# Variants of a minibinder against ribosomal protein uL22

The target was large ribosomal subunit protein uL22 from Actinomycetota.

Target sequence: MEAKAQARYVRVTPRKARRVVDLIRGRQAAEAVAVLEFAPQAAGEPVRKVVQSAIANVRHKAEQASEPLDERALVVREAYVDEGPTLKRFRPRAQGRAYRIRKRTSHITVVVAEPPEPVRDEQPKPKKKTGASADKGSGRTASTTKGRTR

Starting binder sequence: SEALMRYPMRQIQIYYERLARRLKREAREEHPGASPEEMQRMLDGIDEDIITMQLRAFWAVVDWFKAQ

Predicted starting complex, target first:
Amino acid sequence: MEAKAQARYVRVTPRKARRVVDLIRGRQAAEAVAVLEFAPQAAGEPVRKVVQSAIANVRHKAEQASEPLDERALVVREAYVDEGPTLKRFRPRAQGRAYRIRKRTSHITVVVAEPPEPVRDEQPKPKKKTGASADKGSGRTASTTKGRTR
Amino acid sequence: SEALMRYPMRQIQIYYERLARRLKREAREEHPGASPEEMQRMLDGIDEDIITMQLRAFWAVVDWFKAQ
Repeated sequence: MEAKAQARYVRVTPRKARRVVDLIRGRQAAEAVAVLEFAPQAAGEPVRKVVQSAIANVRHKAEQASEPLDERALVVREAYVDEGPTLKRFRPRAQGRAYRIRKRTSHITVVVAEPPEPVRDEQPKPKKKTGASADKGSGRTASTTKGRTR
Repeated sequence: SEALMRYPMRQIQIYYERLARRLKREAREEHPGASPEEMQRMLDGIDEDIITMQLRAFWAVVDWFKAQ
């Protein structure tokens, strides 16, 4: 099960936002939210809010489908930033006073999803340590060796 | 266990905020002739590097608590 969320016209440059989303991609969504609570400067807070919205969207989707959902298992499957419009141009810095300058904006998209294999006792016994149960079936069968000549 | 992560997370935040301020001060001192645009580029680069290092340090804390 998966869902996405998006924030548009975020007042953070795409480059700064991309650094944040690149570091949460593939991570557990709940952990990403926790980490981003402590990185409020720059792009941390907007990205955190989008991840939280994506989690809420998956939760709502699971409720509509009457399916159980383990939010702790959710992963950030996709996270990316599109360039938004540049907001307003104001007079250049004059006398060091506060003023608005031209800033690029970002559109932030996050997709959270359940992992393909929830890890419980469903993990086939450490077949890994043994290809034993697979030792027979997948033996290098002739197909591969015969086909390799080309 | 979330509550236990707050202290080290805050210490990381403080450390990197101080580091960013120091690096920006040094950049201004070492480049007094830089144009405002050149200076802003240097300061932005420092911020971008700090964000990357800070987030990696946060993830190290998360990973450590998960291993406990």

All structures and outcomes were computed rather than measured, with each effect judged by comparing predicted interfaces.

## 1. Val62 to His

Scoring placed the replacement of binder Val62 with His far below the running best. Val62, on the second helix, had rested against target Glu31, whereas the His design could not be positioned reliably on the target. A larger, more polar ring may have fitted poorly where a compact side chain had sat.

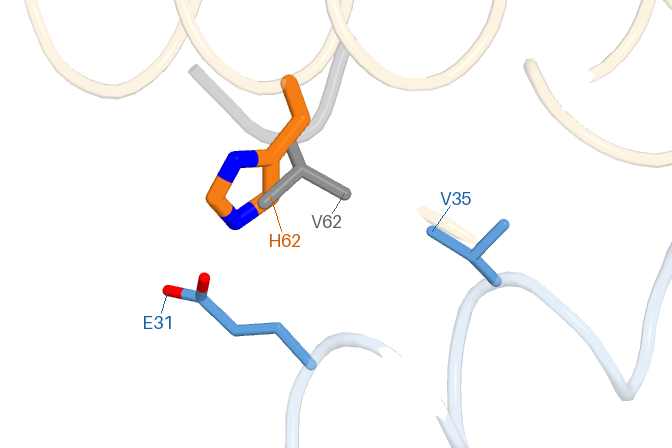
Val62 to His laid onto the earlier pose, with the old side chain gray, the new one orange and target Glu31 and Val35 blue. Here and below, any dashes link polar atoms that lie close in one sampled model; the text follows the consensus of the predictions, so the two can differ.

## 2. Trp59 to Asn

With Trp59 changed to Asn, binding was predicted to be severely compromised. From the second helix, Trp59 had lain against target Ile24, Arg27, Glu31, Ala32 and Val35 and hydrogen-bonded to the backbone of target Leu23. No dependable complex emerged with Asn, which was probably too small and polar to cover this partly hydrophobic patch.

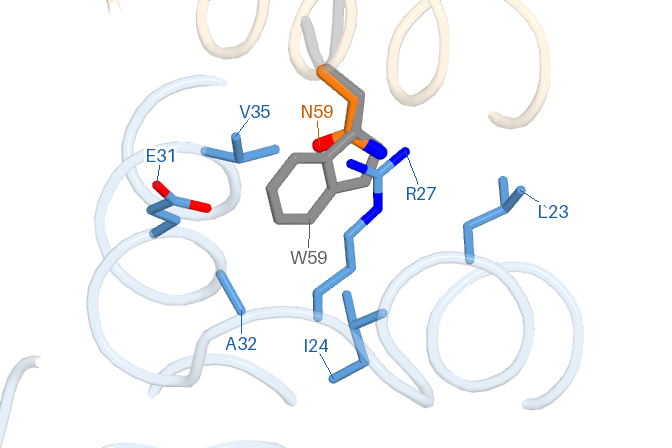
Trp59 to Asn laid onto the earlier pose, with target Leu23, Ile24, Arg27, Glu31, Ala32 and Val35.

## 3. Val62 to Arg

Val62 to Arg appeared to leave predicted affinity much lower. The placement of the binder became uncertain. Arg might have been expected to pair with target Glu31, which Val had touched, but any attraction was apparently outweighed by the cost of a long, charged side chain at this spot.

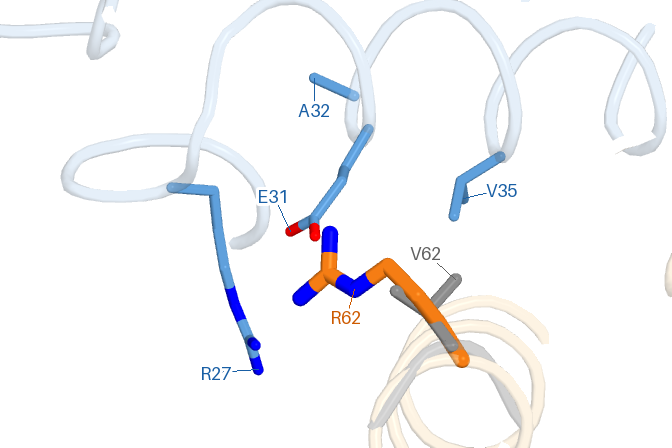
Val62 to Arg overlaid on the earlier pose, with target Arg27, Glu31, Ala32 and Val35.

## 4. Asp63 to Glu

For Asp63 to Glu, the predicted outcome was a loss of affinity. Asp63, on the second helix, had formed a salt bridge with target Arg27, and the Glu design was too uncertainly placed for contacts to be assigned. Glu kept the charge but added a methylene group, which suggested that the bridge depended on side-chain length.

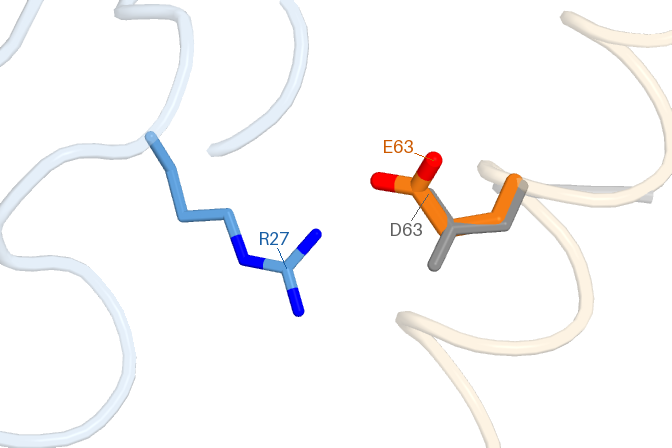
Asp63 to Glu laid onto the earlier pose, with target Arg27.

## 5. Asp63 to Gln

Asp63 to Gln was flagged for a large loss of predicted affinity. A neutral amide could not keep the salt bridge to target Arg27, and no reliable binding mode was found. Gln resembles Glu in size yet fared worse, so the negative charge probably mattered as well as the length.

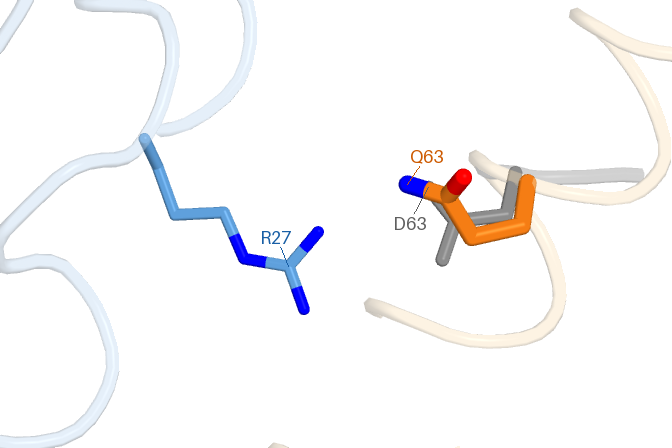
Asp63 to Gln overlaid on the earlier pose, with target Arg27.

## 6. Met9 to Val

Scored against the target, Met9 to Val fell far below the running best. Met9 had reached from the first helix to the ring of target Phe38, and without it the modelled complex was unreliable. Val is also hydrophobic, but its short, branched side chain may have been unable to follow the ring as flexible Met did.

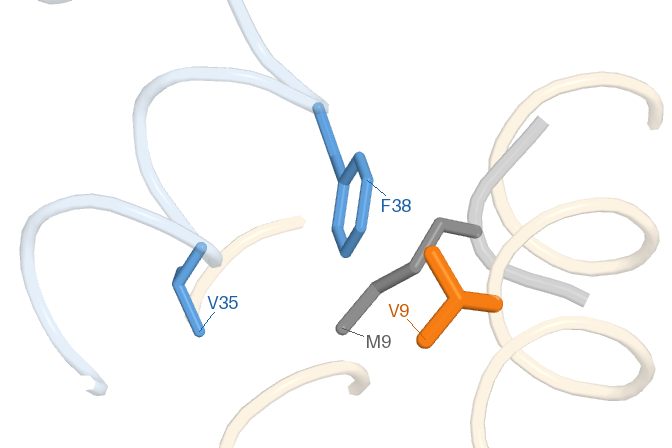
Met9 to Val, with target Val35 and Phe38.

## 7. Asp44 to Gln

Replacing Asp44 with Gln was predicted to weaken binding greatly. Asp44, on the second helix, had only grazed target Lys16, yet the Gln design had no trustworthy pose. So slight a contact did not explain the result, although longer-range attraction to the target's basic Arg15, Lys16 and Arg19 may have contributed.

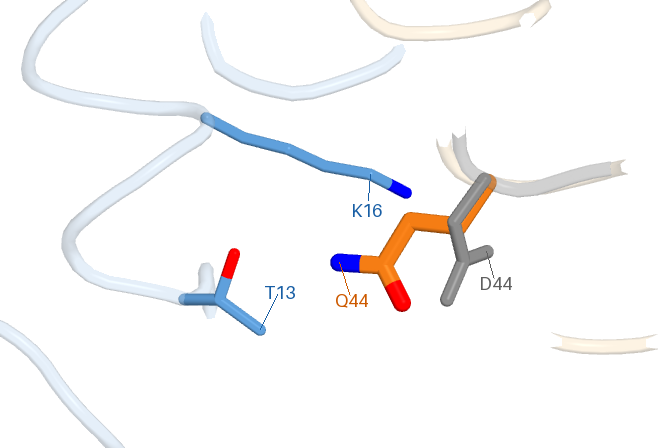
Asp44 to Gln laid onto the earlier pose, with target Thr13 and Lys16.

## 8. Arg6 to Val

Arg6 to Val seemed to leave predicted affinity about where it was. Arg6, on the first helix, had leaned on target Phe38, while Val made no consistent contact. Binder Gln54 came against target Pro40 but lost its hydrogen bond to target Gln41, and binder Thr52 lost its bond to target Arg19. The lost interactions appeared dispensable or were offset, and the starting design remained the running best.

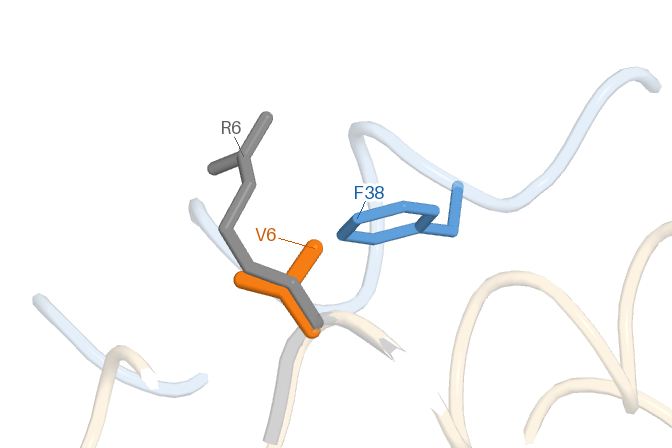
Arg6 to Val, with the old binder laid onto the new pose and target Phe38 drawn.

## 9. Val62 to Lys

The predicted outcome of Val62 to Lys was a large loss of affinity. Where Val had sat against target Glu31, Lys offered an opposite charge, but no convincing complex formed. As with Arg, a nearby acid did not seem to be enough to make a long, basic side chain suitable.

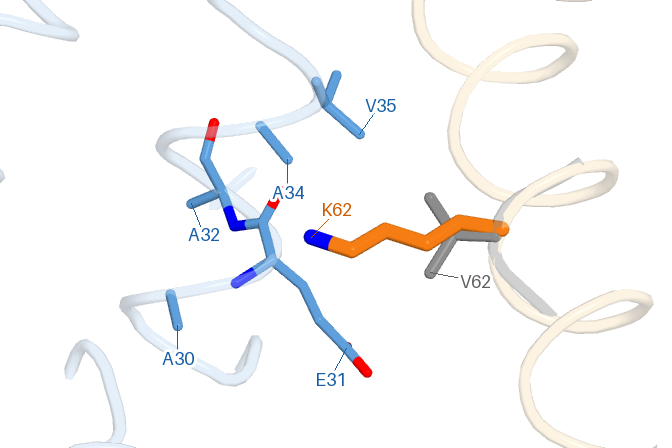
Val62 to Lys overlaid on the earlier pose, with target Ala30, Glu31, Ala32, Ala34 and Val35.

## 10. Val62 to Tyr

The prediction flagged Val62 to Tyr as a large affinity loss. The binder could not be placed with confidence, so nothing could be identified in place of the valine's contact with target Glu31. His, Arg, Lys and Tyr are all larger and more polar than Val, so the position seemed to prefer something small and nonpolar, though size and polarity could not be separated.

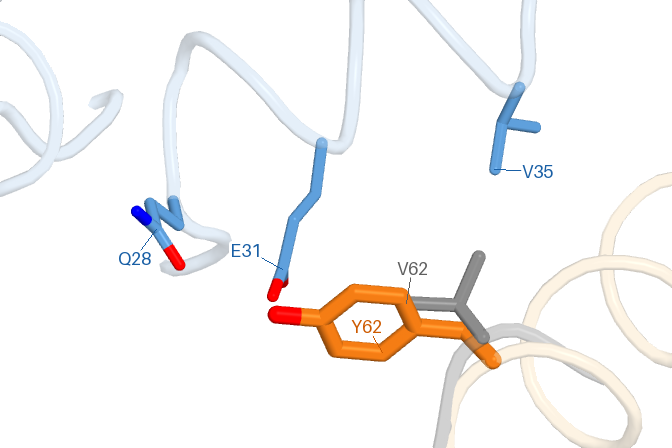
Val62 to Tyr laid onto the earlier pose, with target Gln28, Glu31 and Val35.

## 11. Arg56 to Lys

Scoring put Arg56 to Lys far above the running best. Arg56, on the second helix, had hardly reached target Leu23, whereas Lys settled against it. Binder Asp47 also gained a salt bridge with target Lys16, while binder Gln54 lost its hydrogen bond to target Gln41 and binder Phe58 lost contact with target Ala39.

With the charge unchanged, a plausible explanation was that the slimmer Lys laid its hydrocarbon stem on the leucine more easily, although the distant salt bridge may have shared in the gain. Lys56 was carried forward in the new running best.

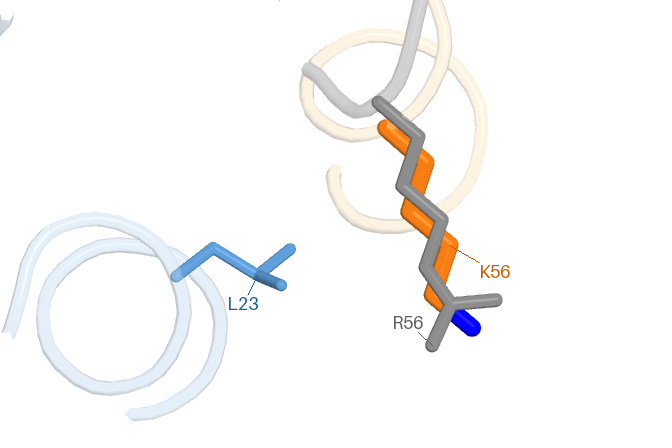
Arg56 to Lys, with target Leu23.

## 12. Trp59 to Phe

With Trp59 changed to Phe, binding was predicted to be essentially untouched. Phe kept the contacts with target Ile24, Arg27 and Val35, but gave up those with target Glu31 and Ala32 and the hydrogen bond to the Leu23 backbone. Binder Val62 moved back against target Glu31. Set beside the Asn result, this suggested that a large hydrophobic ring mattered more than the hydrogen bond. The running best retained Trp59.

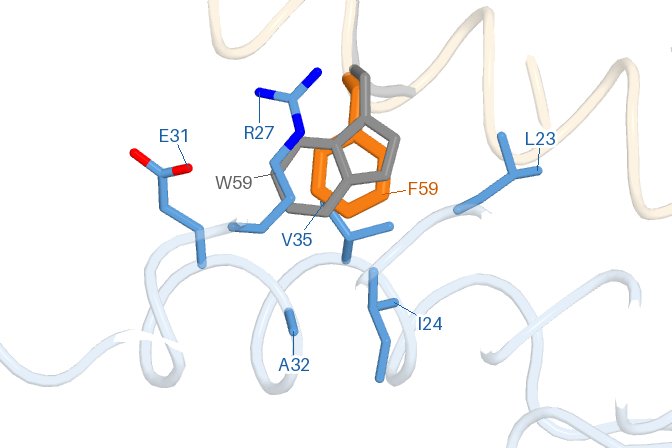
Trp59 to Phe, with target Leu23, Ile24, Arg27, Glu31, Ala32 and Val35.

## 13. Gln54 to Ser

Gln54 to Ser appeared to leave predicted affinity higher. In the running best, Gln54 on the second helix had only brushed target Phe38 and Ala39. Ser sat against target Pro40, and binder Ile51 gained a hydrophobic contact with target Val20. The smaller side chain may have let this stretch of helix seat more closely. Ser54 joined Lys56 in the running best.

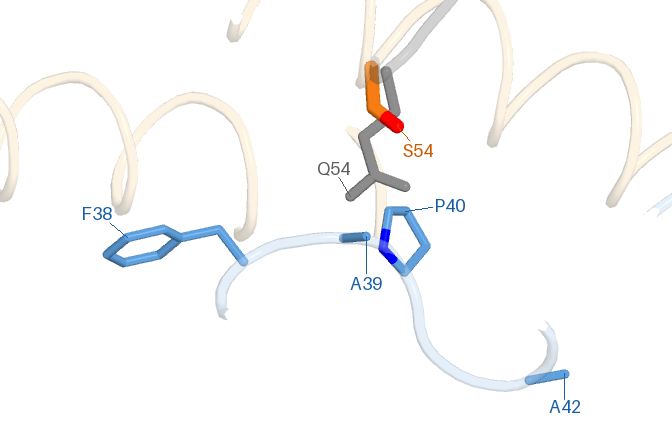
Gln54 to Ser, with target Phe38, Ala39, Pro40 and Ala42.

## 14. Met9 to Tyr

For Met9 to Tyr, the computed outcome was a large loss of affinity. Met9 had lain against target Phe38, and although Tyr could in principle stack on that ring, the design had no well-defined pose. Since both the smaller Val and the bulkier Tyr fared badly, the position probably depended on the reach and flexibility of Met.

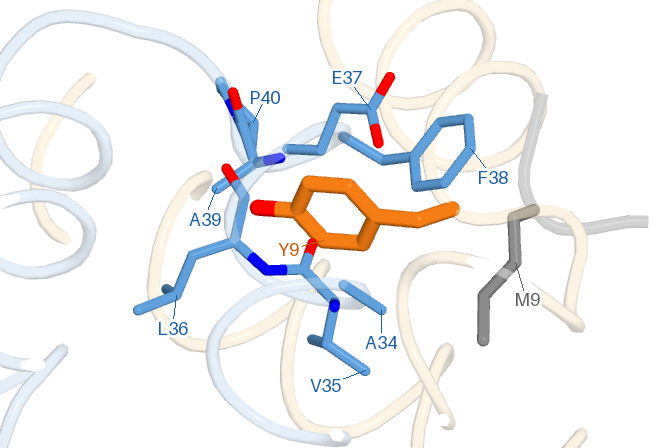
Met9 to Tyr laid onto the earlier pose, with target Ala34 through Pro40, including Phe38.

## 15. Leu55 to Ala

Leu55 to Ala was flagged for a steep drop in predicted affinity. Leu55, on the second helix, had covered target Val20 and Leu23, but Ala reached only Leu23. Binder Lys56 came away from that leucine, and target Arg19 lost both its backbone hydrogen bond with binder Glu48 and its salt bridge with binder Asp49.

A new hydrogen bond from binder Lys24 to target Gln41, and contact between binder Val62 and target Glu31, did not compensate. Leu55 seemed to be a hydrophobic anchor that also held neighbouring interactions in place.

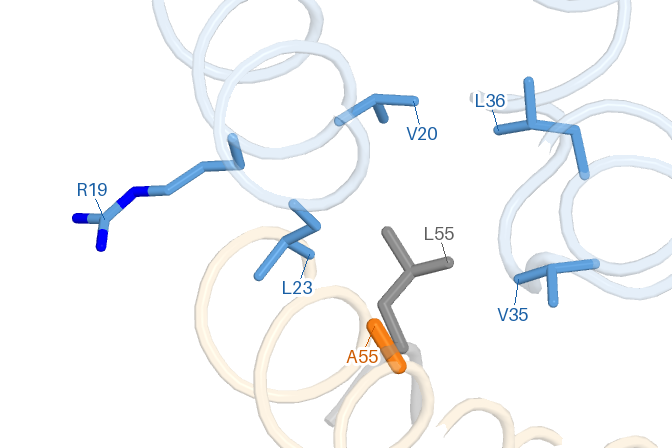
Leu55 to Ala, with target Arg19, Val20, Leu23, Val35 and Leu36.

## 16. Asp47 to Trp

Scoring placed Asp47 to Trp about level with the running best. On the second helix, Trp gave up the salt bridge to target Lys16 but still touched that residue and spread onto target Gln41 and Ala43. Binder Glu17 gained hydrogen bonds to the side chain and backbone of target Gln41, which binder Ala20 also contacted.

Against this, binder Glu48 lost its packing against target Lys16 and its backbone hydrogen bond with target Arg19, and binder Asp49 lost its bridge to the same arginine. The gains and losses apparently cancelled, and Asp47 was retained.

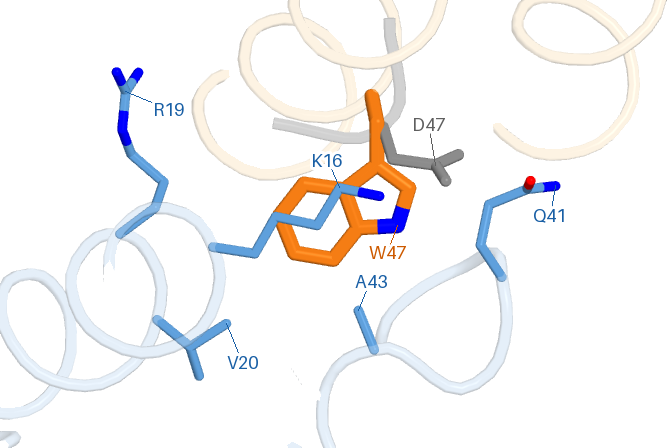
Asp47 to Trp, with target Lys16, Arg19, Val20, Gln41 and Ala43.

## 17. Thr52 to Gly

Replacing Thr52 with Gly was predicted to leave binding much the same. Thr52, on the second helix, had hydrogen-bonded to target Arg19, whereas Gly made only a glancing contact with target Leu23. The bond probably added little because binder Glu48 and Asp49 already engaged that arginine. The running best kept Thr52.

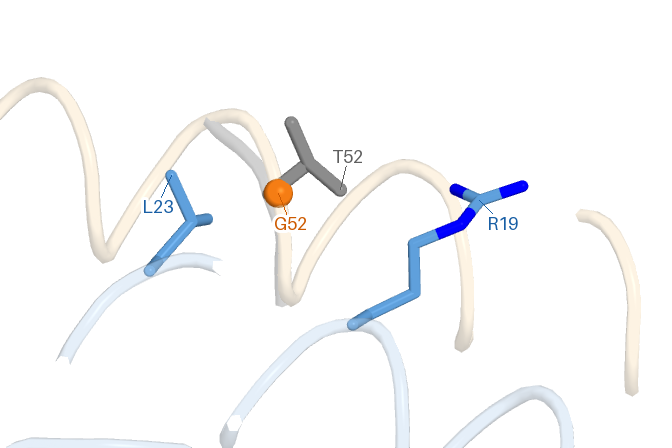
Thr52 to Gly, with target Arg19 and Leu23.

## 18. Asp49 to Trp

Asp49 to Trp seemed to leave predicted affinity far lower. Asp49, on the second helix, had formed a salt bridge with target Arg19. With Trp the binder adopted a different pose, in which the new ring lay against target Ala30 and Arg72. The lost charge, the added bulk or both may have unsettled the original arrangement, and the replacement was not kept.

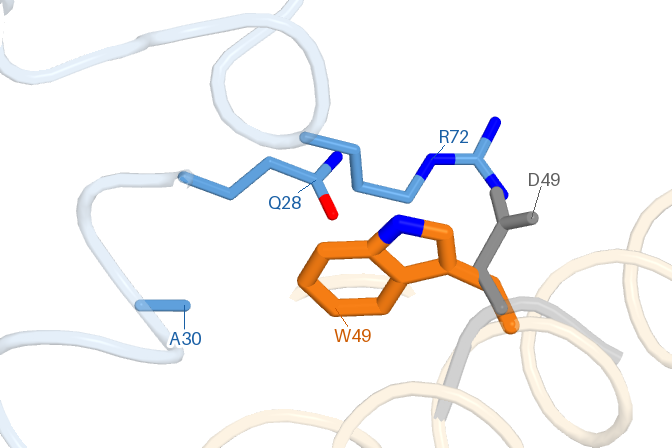
Asp49 to Trp, with the old binder laid onto the new pose and target Gln28, Ala30 and Arg72 drawn.

## The best design and what the target favored

The best design overall was design 13, which combined Arg56 to Lys with Gln54 to Ser. It ranked far above the starting design, and its interface was predicted with confidence.

Final binder sequence: SEALMRYPMRQIQIYYERLARRLKREAREEHPGASPEEMQRMLDGIDEDIITMSLKAFWAVVDWFKAQ

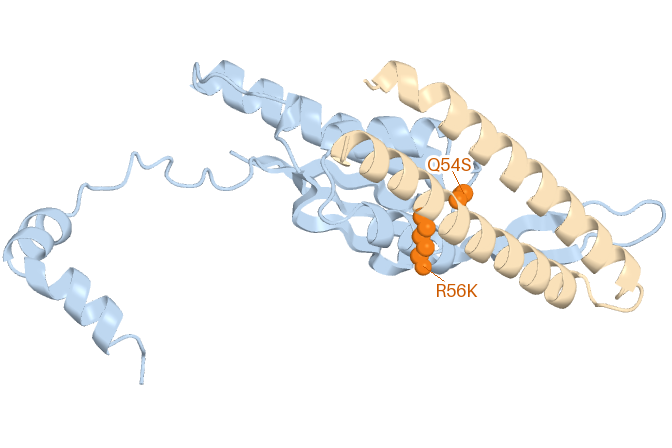
The whole final complex, with the target pale blue, the binder pale orange and the side chains that differ from the start as orange spheres.

The predictions favored a hydrophobic centre on the binder's second helix, with Leu55 over target Val20 and Leu23 and a large aromatic residue, Trp or Phe, at position 59 against target Arg27 and Val35. Binder Phe58, which was never varied, covered target Val35, Phe38 and Ala39. From the first helix, flexible Met9 suited target Phe38. Beside this centre, slimmer binder side chains were preferred: Lys56 against target Leu23 and Ser54 against target Pro40.

The predictions also favored acidic binder residues facing the target's basic ones. At one end, Asp63 paired with target Arg27, where both charge and short length seemed to count. At the other, binder Asp44 and Asp47 bridged to target Lys16 in the final complex, Glu48 to target Arg15 and Arg19, and Asp49 to target Arg19. Of these, Asp47 could give way to Trp at little predicted cost, and binder positions 6 and 52 also tolerated the replacements tried.

The binder changes that the predictions argued against were shrinking Leu55, putting a small polar residue at position 59, exchanging Met9 for a short branched or aromatic residue, placing a larger and more polar residue than Val at position 62, lengthening Asp63, and removing the acid at position 44, 49 or 63.